A glutamate near the tail of a Xanthomonadaceae response regulator offers its charged side chain to a nanobody, beside a proline-bearing surface with exposed backbone. That regulator is our target. Every structure and outcome here is a computed prediction, with no binding experiment behind it.

The target sequence: MGLDGKAVRVLLVEDEPTLMMVLEQAIAQVGYDVSKTAEDLPTALACAEEAAFDVAVLDVNLNGVESYPVADRLVELGVPFLFTTGLGANRLPDRFKGTPFLEKPFRLKEIAAALQSLRQELEVH

The starting nanobody: QVQLVESGGALVQPGGSLRLSCAASGFTKGYRYQRWYRQAPGKEREWVAGMISSGGFKSYEDSVKGRFTISRDDARNTVYLQMNSLKPEDTAVYYCNVLGKGDYWGQGTQVTVSS

In silico complex, binder last:
């Protein structure tokens, strides 16, 4: 729950349709509102500009193109986010080292914990 | 405006320990990503450790895992890097970094591990 009793809104960026559905349901199950989804880089960039979400979950690889430009924009906007990656955390560019990530595959409680960390950034910081 | 001041750098023997501090001022609320970088002579600056300001996530460069610990004291608005089992290869200028709505850097503190 957010500060005003509304669920924290999530931008979910994921190019694989089956995983998108699973993550959307998992994120909703742990108490968050998936308010925006994007399946490719151009859509994700457009979503980032709309300010219709509070935190973001970004797959690193979007149909063979990296999502890093979206993350760059979210940093500029001050929006908390985490990466999901199938290639390991050491593959992140130096500028994104130390930001939150989840390695695929991950469990429901792992994404719940990661989202709680991002939610805490909104409430106390 | 945001200011970061590192301290605690020193000359130590291999196997020794140091704790670096990064005091931050000018933030009205917490800053999102708190990181340590280092730059050895003749090398590019490299990431060492990072944490989200809430403390819920921490990560480390492979060569320092198990030896270095990043932590934060909210009351003092200070980030620490505890460095144990120091090696000559850890010799570098260590920089505090905060990434949020901006990218902020301290001036650095020298750590020298001499055999």
């Amino acid at each position: 729950m957010g500060l005003d009793g509304k669920a924290v809104r999530v931008l979910l960026v994921e190019d694989e349709p089956t995983l998108m559905m699973v993550l959307e349901q998992a994120i909703a199950q742990v108490g968050y509102d998936v308010s925006k989804t994007a399946e490719d880089l151009p859509t994700a960039l457009a979503c980032a500009e709309e300010a219709a979400f509070d935190v973001a979950v970004l797959d690193v690889n979007l149909n063979g193109v990296e999502s890093y430009p979206v993350a760059d924009r979210l940093v500029e906007l001050g929006v908390p986010f985490l990466f999901t990656t199938g290639l390991g955390a050491n593959r992140l560019p130096d500028r994104f080292k130390g930001t939150p990530f989840l390695e695929k595959p991950f469990r429901l409680k792992e994404i719940a914990a990661a989202l709680q960390s991002l939610r805490q950034e909104l409430e106390v910081h | 405006q945001v200011q970061l001041v590192e301290s605690g750098g020193a000359l130590v023997q291999p196997g020794g320990s140091l704790r670096l501090s990064c005091a931050a001022s000018g933030f009205t609320k917490g800053y999102r990503y708190q990181r340590w970088y280092r730059q050895a002579p003749g090398k590019e600056r490299e990431w060492v450790a990072g944490m989200i300001s809430s403390g819920g996530f921490k990560s480390y460069e492979d060569s320092v895992k198990g030896r270095f610990t990043i932590s934060r004291d909210d009351a003092r608005n200070t980030v620490y890097l505890q460095m144990n089992s120091l090696k000559p290869e850890d010799t570098a200028v260590y920089y505090c970094n905060v990434l949020g709505k901006g990218d902020y850097w301290g001036q650095g503190t020298q750590v020298t591990v001499s055999s």

Numbering runs sequentially along each chain, without an antibody scheme. The glutamate, Glu121, initially meets the binder's Arg32 in CDR1 and residues 52 to 54 in CDR2. Each variant is built on the best design so far, the template, and substitutions are always in the binder.

If Tyr31 to Leu, Ile52 to Thr and Lys101 to Arg were made, would binding suffer? No, predicted binding improves, and this becomes the template. Thr52 keeps isoleucine's packing against the target's Pro100 and Glu121 and adds a hydrogen bond to the glutamate, though neighboring Ser53 loses its side-chain bond there. In CDR3, Arg101 trades lysine's packing for a hydrogen bond to the target's Leu77 backbone. Position 31 makes no lasting contact either way. The new bonds may help, but no substitution is tested alone.

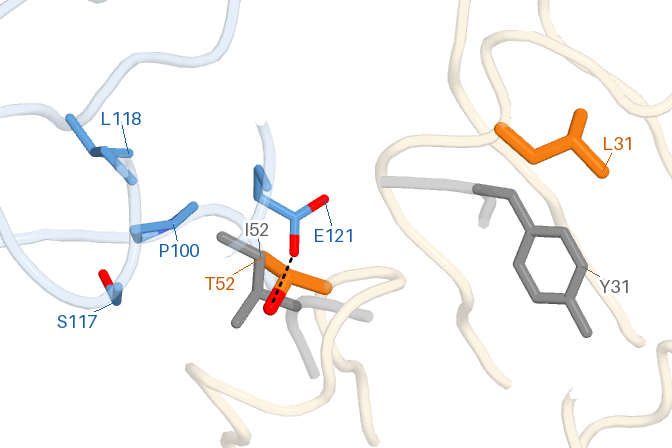
Ile52 to Thr and Tyr31 to Leu, with old side chains gray, new ones orange, and target residues including Pro100 and Glu121 blue. In every panel, a dashed line is a polar contact in that particular model; some don't hold up in repeat predictions, and the text doesn't count them.

Do Gly55 to Ala and Leu99 to Ile leave binding intact? No, they impair predicted binding, and the template stays. Position 55 in CDR2 still only grazes the target's Glu121, and position 99 in CDR3 still rests on its Val75. The contacts don't explain the loss.

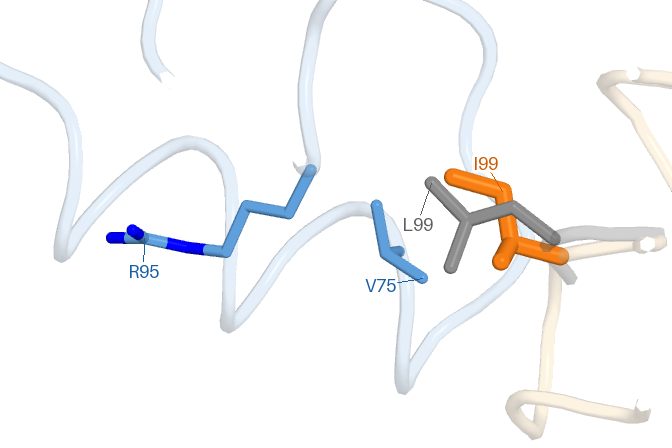
Leu99 to Ile beside the target's Val75 and Arg95.

How would Thr52 to Tyr and Ser54 to Tyr change the interaction? They are predicted to weaken it greatly. Both small CDR2 residues hydrogen-bond to the target's Glu121 in the template, whereas the variant cannot be placed reliably on the target. The rings may simply be too large for this spot.

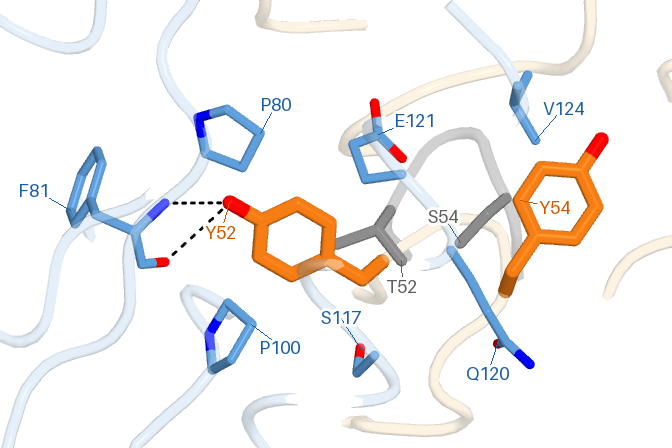
Thr52 to Tyr and Ser54 to Tyr near the target's Pro100, Gln120 and Glu121.

Do Tyr33 to Ile and Ser53 to Leu compromise recognition? No, modelled recognition improves, and both carry forward. In CDR1, Ile33 lies against the target's Gly98 and Thr99, where tyrosine covered Phe81, Thr99 and Pro100. Leu53 keeps its backbone hydrogen bond to the target's Glu121 and adds nonpolar contact with Val124. This repacking may outweigh the bond that the binder's Arg32 loses to the Glu121 backbone.

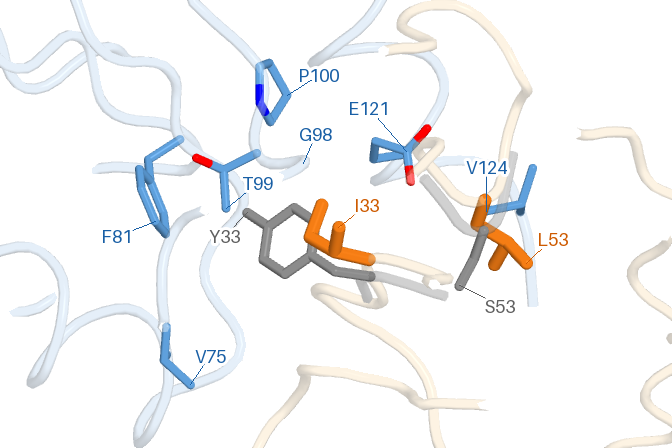
Tyr33 to Ile and Ser53 to Leu with the target's Gly98, Thr99, Glu121 and Val124.

What consequence do Arg32 to Tyr, Arg35 to Tyr and Leu99 to Trp have? Predicted binding becomes much weaker. Position 32, already marginal, holds no contact. Tyr35 bonds to the target's backbone at Arg95 and Gly98 instead of Arg95 and Lys97, while Trp99 extends from Val75 onto Arg95. Framework Tyr37 loses its bond to the target's Asp94, suggesting that the added bulk disturbs this edge.

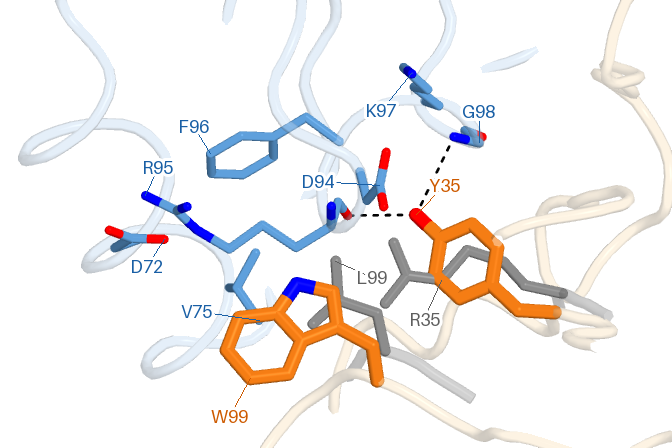
Arg35 to Tyr and Leu99 to Trp around the target's Val75, Asp94, Arg95 and Lys97.

If Leu31 to Phe and Asp103 to Glu were made, would binding suffer? No, it is expected to improve, and both join the template. Leu31 has by now settled against the target's Val75, Gly78 and Phe81. Phe31 keeps the backbone bond to Gly78 and, while leaving Val75, spreads onto Val79, Pro80, Pro100 and Glu121. A flat ring suits this largely nonpolar patch and is the likelier contributor, since position 103 in CDR3 stays out of steady contact.

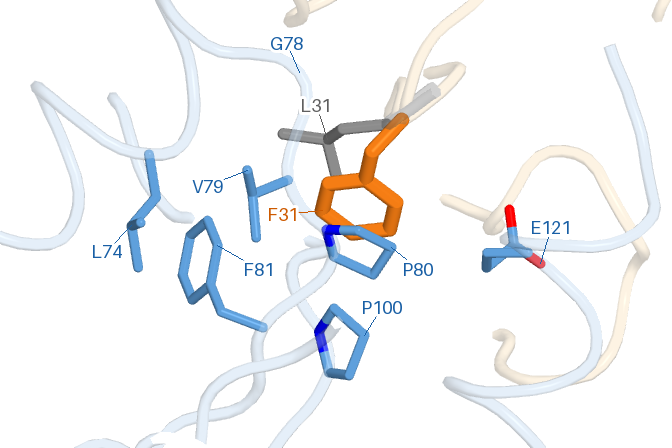
Leu31 to Phe among the target's Gly78, Pro80, Phe81 and Pro100.

Do Arg35 to Glu and Gly100 to Phe leave binding intact? No, computed binding falls sharply. Arg35 donates hydrogen bonds to the target's backbone at Arg95 and Lys97; the shorter, negative glutamate bonds at Gly98 instead. Binder position 100 only brushes the target's Val75 either way, but adjacent Arg101 loses its backbone bond there. Charge reversal, a disturbed CDR3 or both could be responsible.

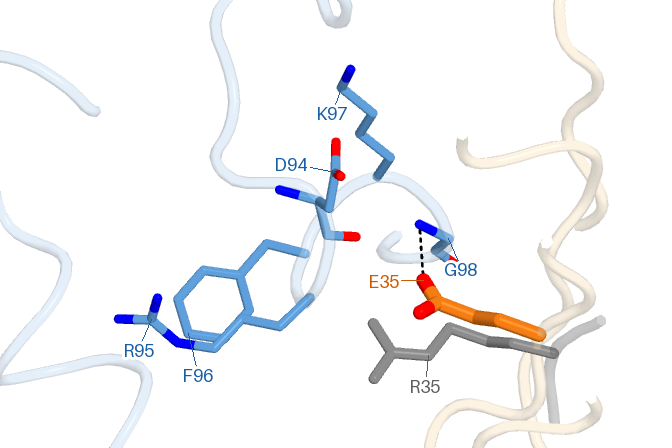
Arg35 to Glu facing the target's Arg95, Lys97 and Gly98.

How would Phe31 to Tyr and Thr52 to Ile change the interaction? They would weaken it, by prediction. Tyr31 loses the backbone bond to the target's Gly78 and packing with Gly78, Phe81 and Pro100, perhaps because its hydroxyl fits poorly. Ile52 still packs but cannot hydrogen-bond to Glu121 through its side chain. New bonds to the target's Asp94 and Ser117 apparently don't compensate.

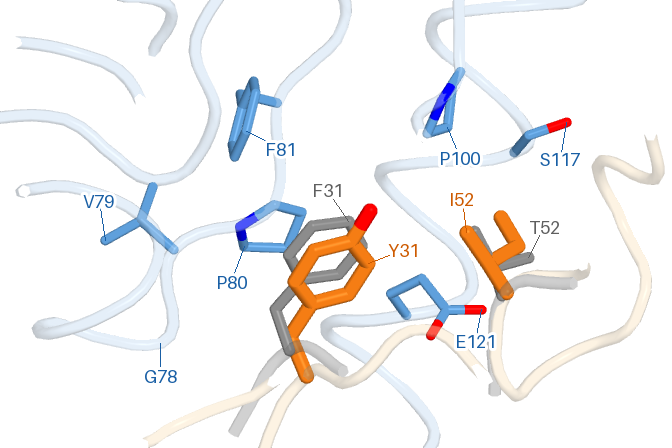
Phe31 to Tyr and Thr52 to Ile with the target's Pro80, Pro100 and Glu121.

Do Thr52 to Tyr and Arg101 to Asn compromise recognition? Yes, predicted recognition is badly compromised. Tyr52 reaches the target's Phe81 backbone and Leu118 but drops the Glu121 hydrogen bond. The binder's Phe31 loses its Gly78 bond and Pro100 contact, as though the rings compete for room. Asn101 retains the backbone bond to the target's Val75 without arginine's reach to Leu77 and Gly78.

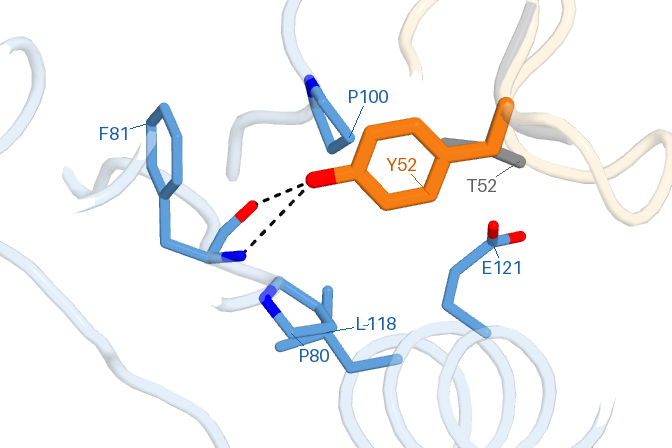
Thr52 to Tyr near the target's Phe81, Leu118 and Glu121.

What do Ser54 to Met, Phe57 to Leu and Arg101 to Lys do to binding? Modelled binding becomes weaker. Met54 forfeits serine's side-chain hydrogen bonds to the target's Gln120 and Glu121. Further along CDR2, Phe57 lies across the target's Thr99, Pro100 and Phe101, whereas leucine meets Pro100 and Ser117. Lys101 misses the bond to the target's Leu77. Any of these losses could contribute.

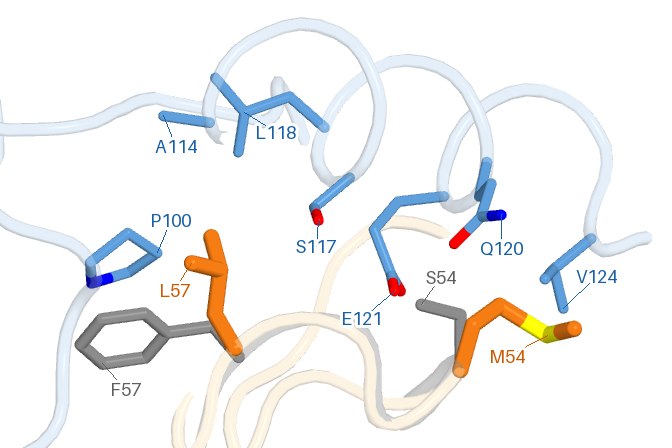
Ser54 to Met and Phe57 to Leu beside the target's Pro100, Ser117, Gln120 and Glu121.

If Arg35 to Gln, Phe57 to Trp and Arg101 to Met were made, would binding suffer? No, it is predicted to hold about steady, so the template is retained. Gln35 still bonds to the target's Arg95 backbone, though not Lys97, and Met101 keeps only the backbone bond to Val75. Trp57 preserves the aromatic packing and adds a bond to the target's Thr99 backbone, so gains may offset losses.

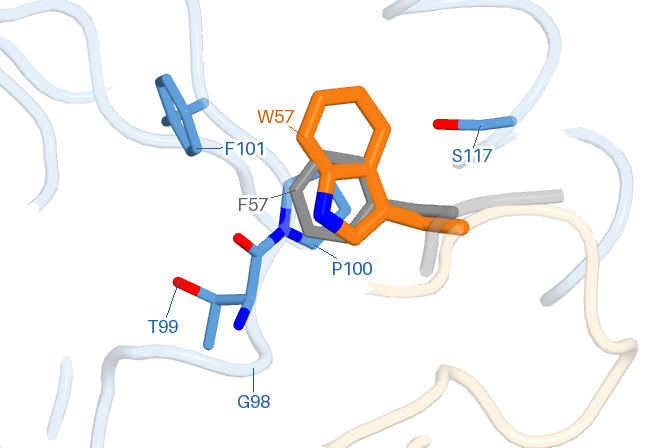
Phe57 to Trp with the target's Thr99, Pro100 and Phe101.

Do Gly50 to Phe and Arg101 to Ser leave binding intact? No, they severely impair it in the prediction. Phe50 adds CDR2 packing along the target's Gly98 to Pro100, but the binder's Phe31 and Ile33 lose contacts on that stretch, and Arg35 loses its Lys97 bond. The new ring may displace its neighbors. Ser101, meanwhile, lets go of the target's Leu77 and Gly78.

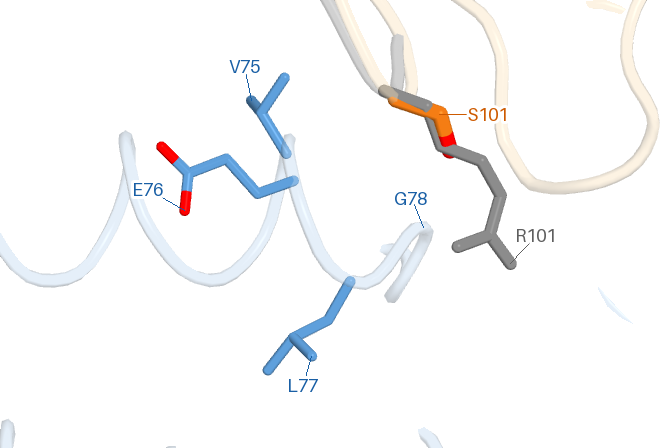
Arg101 to Ser alongside the target's Val75, Leu77 and Gly78.

How would Phe31 to Met and Ser54 to Tyr change the interaction? The computed interaction weakens drastically. Met31 holds none of the ring's contacts, and Tyr54 merely skims the target's Gln120 and His125. The binder's Thr52 and Leu53 also lose their bonds to Glu121, which instead forms a salt bridge with Arg32. The whole binder appears to shift.

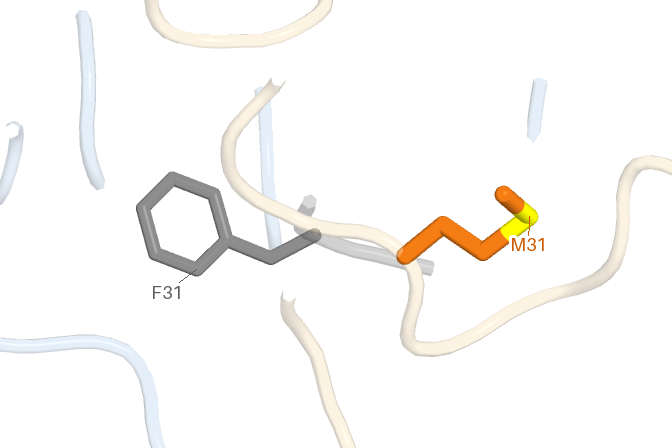
Phe31 to Met, with the old binder overlaid on the new pose and no target residue close enough to draw.

Do Phe31 to Met, Thr52 to Tyr and Phe57 to Gly compromise recognition? Yes, predicted recognition suffers heavily. Met31 touches only the target's Phe81, Tyr52 again exchanges the Glu121 hydrogen bond for one to the Phe81 backbone, and Gly57 has no side chain to lay over Pro100. Stripping both phenylalanines from around that proline plausibly adds to the cost of replacing threonine.

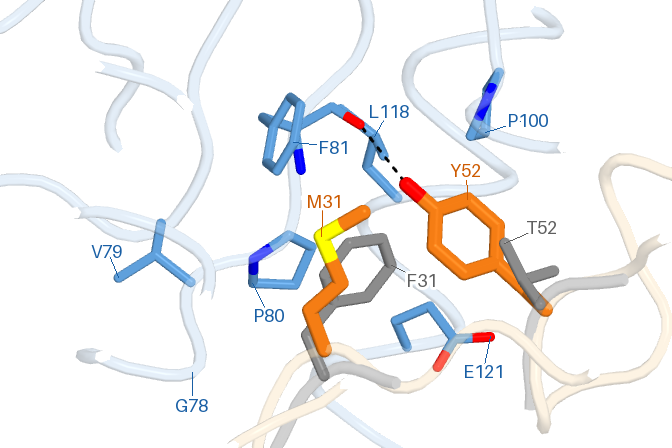
Phe31 to Met and Thr52 to Tyr among the target's Phe81, Pro100 and Glu121.

What consequence do Leu53 to Asp and Phe57 to Gly have? Expected binding becomes far weaker. Asp53 keeps its backbone bond to the target's Glu121 and gains a hydrogen bond to His125, but abandons Val124, while the binder's Lys29 leaves His125. Gly57 again vacates the surface around Pro100. New polar contacts at the target's tail seem a poor exchange for that packing.

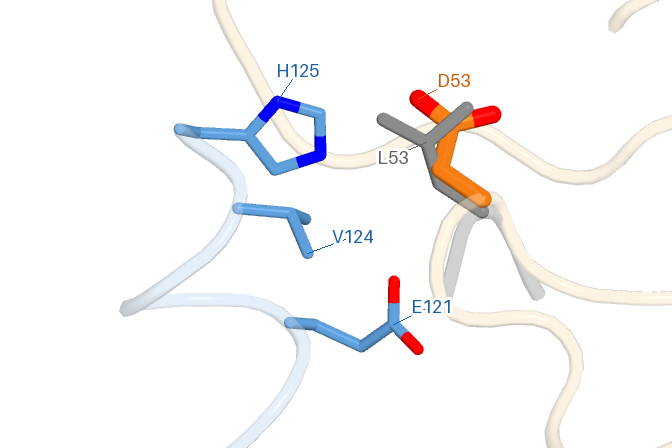
Leu53 to Asp near the target's Glu121, Val124 and His125.

If Gly30 to Thr, Leu53 to Met and Phe57 to Val were made, would binding suffer? Yes, predicted binding declines. Position 30 in CDR1 remains at the fringe of the target's Gly78. Met53 loses leucine's packing with the target's Val124 and His125, and Val57 reaches only Pro100. Both replacements are hydrophobic, which suggests that shape and reach matter too.

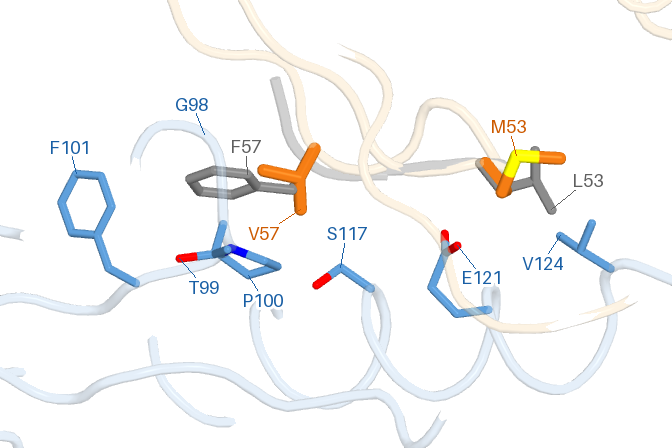
Phe57 to Val and Leu53 to Met with the target's Pro100, Glu121 and Val124.

Do Lys29 to Arg and Gly100 to Gln leave binding intact? Yes, modelled binding is essentially untouched, and the template stands. In CDR1, Arg29 keeps contact with the target's His125 and adds a bond to its backbone, while Gln100 finds no stable partner. The binder's Arg101 gains a bond to the target's Glu76, but Phe31 slips off Gly78 and Pro100, so the changes may cancel.

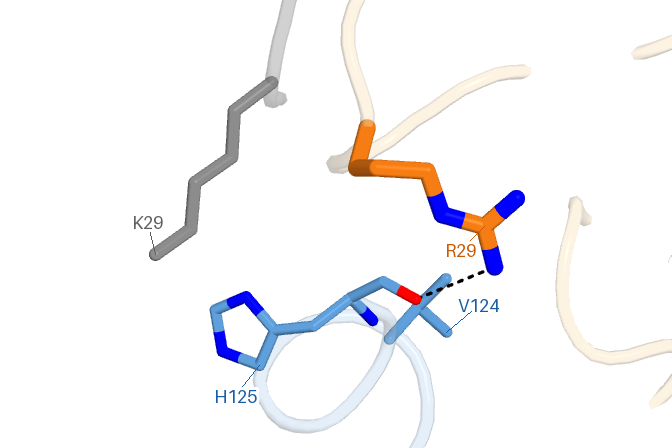
Lys29 to Arg beside the target's Val124 and His125.

How would Lys29 to Asp and Phe57 to Arg change the interaction? They are expected to weaken it. Asp29 rests on the target's His125 as lysine did, despite the opposite charge. Arg57 meets the target's Pro100 and Ala114 but leaves Thr99 and Phe101. A flexible, charged chain probably covers this patch less well than a ring.

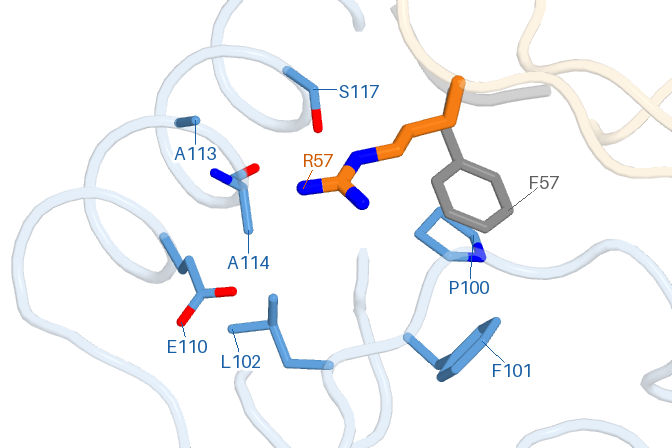
Phe57 to Arg near the target's Pro100, Phe101 and Ala114.

Do Thr52 to Val and Phe57 to Val compromise recognition? Yes, predicted recognition is poorer. Valine has nearly threonine's shape and keeps its packing on the target's Pro100 and Glu121, but lacks the hydroxyl that bonds to the glutamate. Val57 once more contacts Pro100 alone. The two effects cannot be separated here.

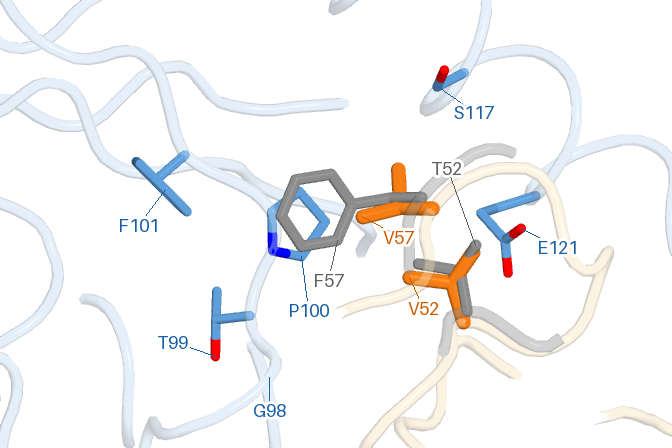
Phe57 to Val and Thr52 to Val with the target's Thr99, Pro100, Phe101 and Glu121.

The best design overall is the template that acquired Phe31 and Glu103, on top of Ile33, Thr52, Leu53 and Arg101. It is predicted to bind far better than the starting nanobody, with a confidently modelled interface.

Its sequence: QVQLVESGGALVQPGGSLRLSCAASGFTKGFRIQRWYRQAPGKEREWVAGMTLSGGFKSYEDSVKGRFTISRDDARNTVYLQMNSLKPEDTAVYYCNVLGRGEYWGQGTQVTVSS

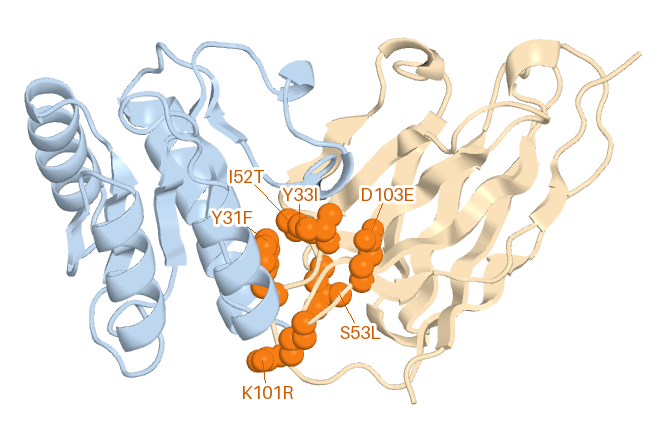
The whole final complex, with the target pale blue, the binder pale orange, and side chains that differ from the start as orange spheres.

For this target, the predictions favor aromatic rings around its Pro100 and small hydrogen-bond donors at its Glu121. On the binder, that means phenylalanine at 31, phenylalanine or possibly tryptophan at 57, threonine at 52 and serine at 54. Ile33 and Leu53 extend the nonpolar packing, to the target's Gly98 and Thr99 and to its tail respectively.

The target's exposed backbone is served by the binder's Arg35, Tyr37 and Arg101, with Trp47 and Leu99 packing nearby, although glutamine at 35 and methionine at 101 are tolerated in the company of Trp57. The predictions disfavor variants with tyrosine at 52 or 54, phenylalanine replacing the glycines at 50 or 100, glutamate or tyrosine at 35, or no ring at 31 or 57. Because these substitutions all came in combinations, they are best read as patterns: above all, extra contacts tend not to pay when they dislodge the packing on the proline or the hydrogen bonds to the glutamate.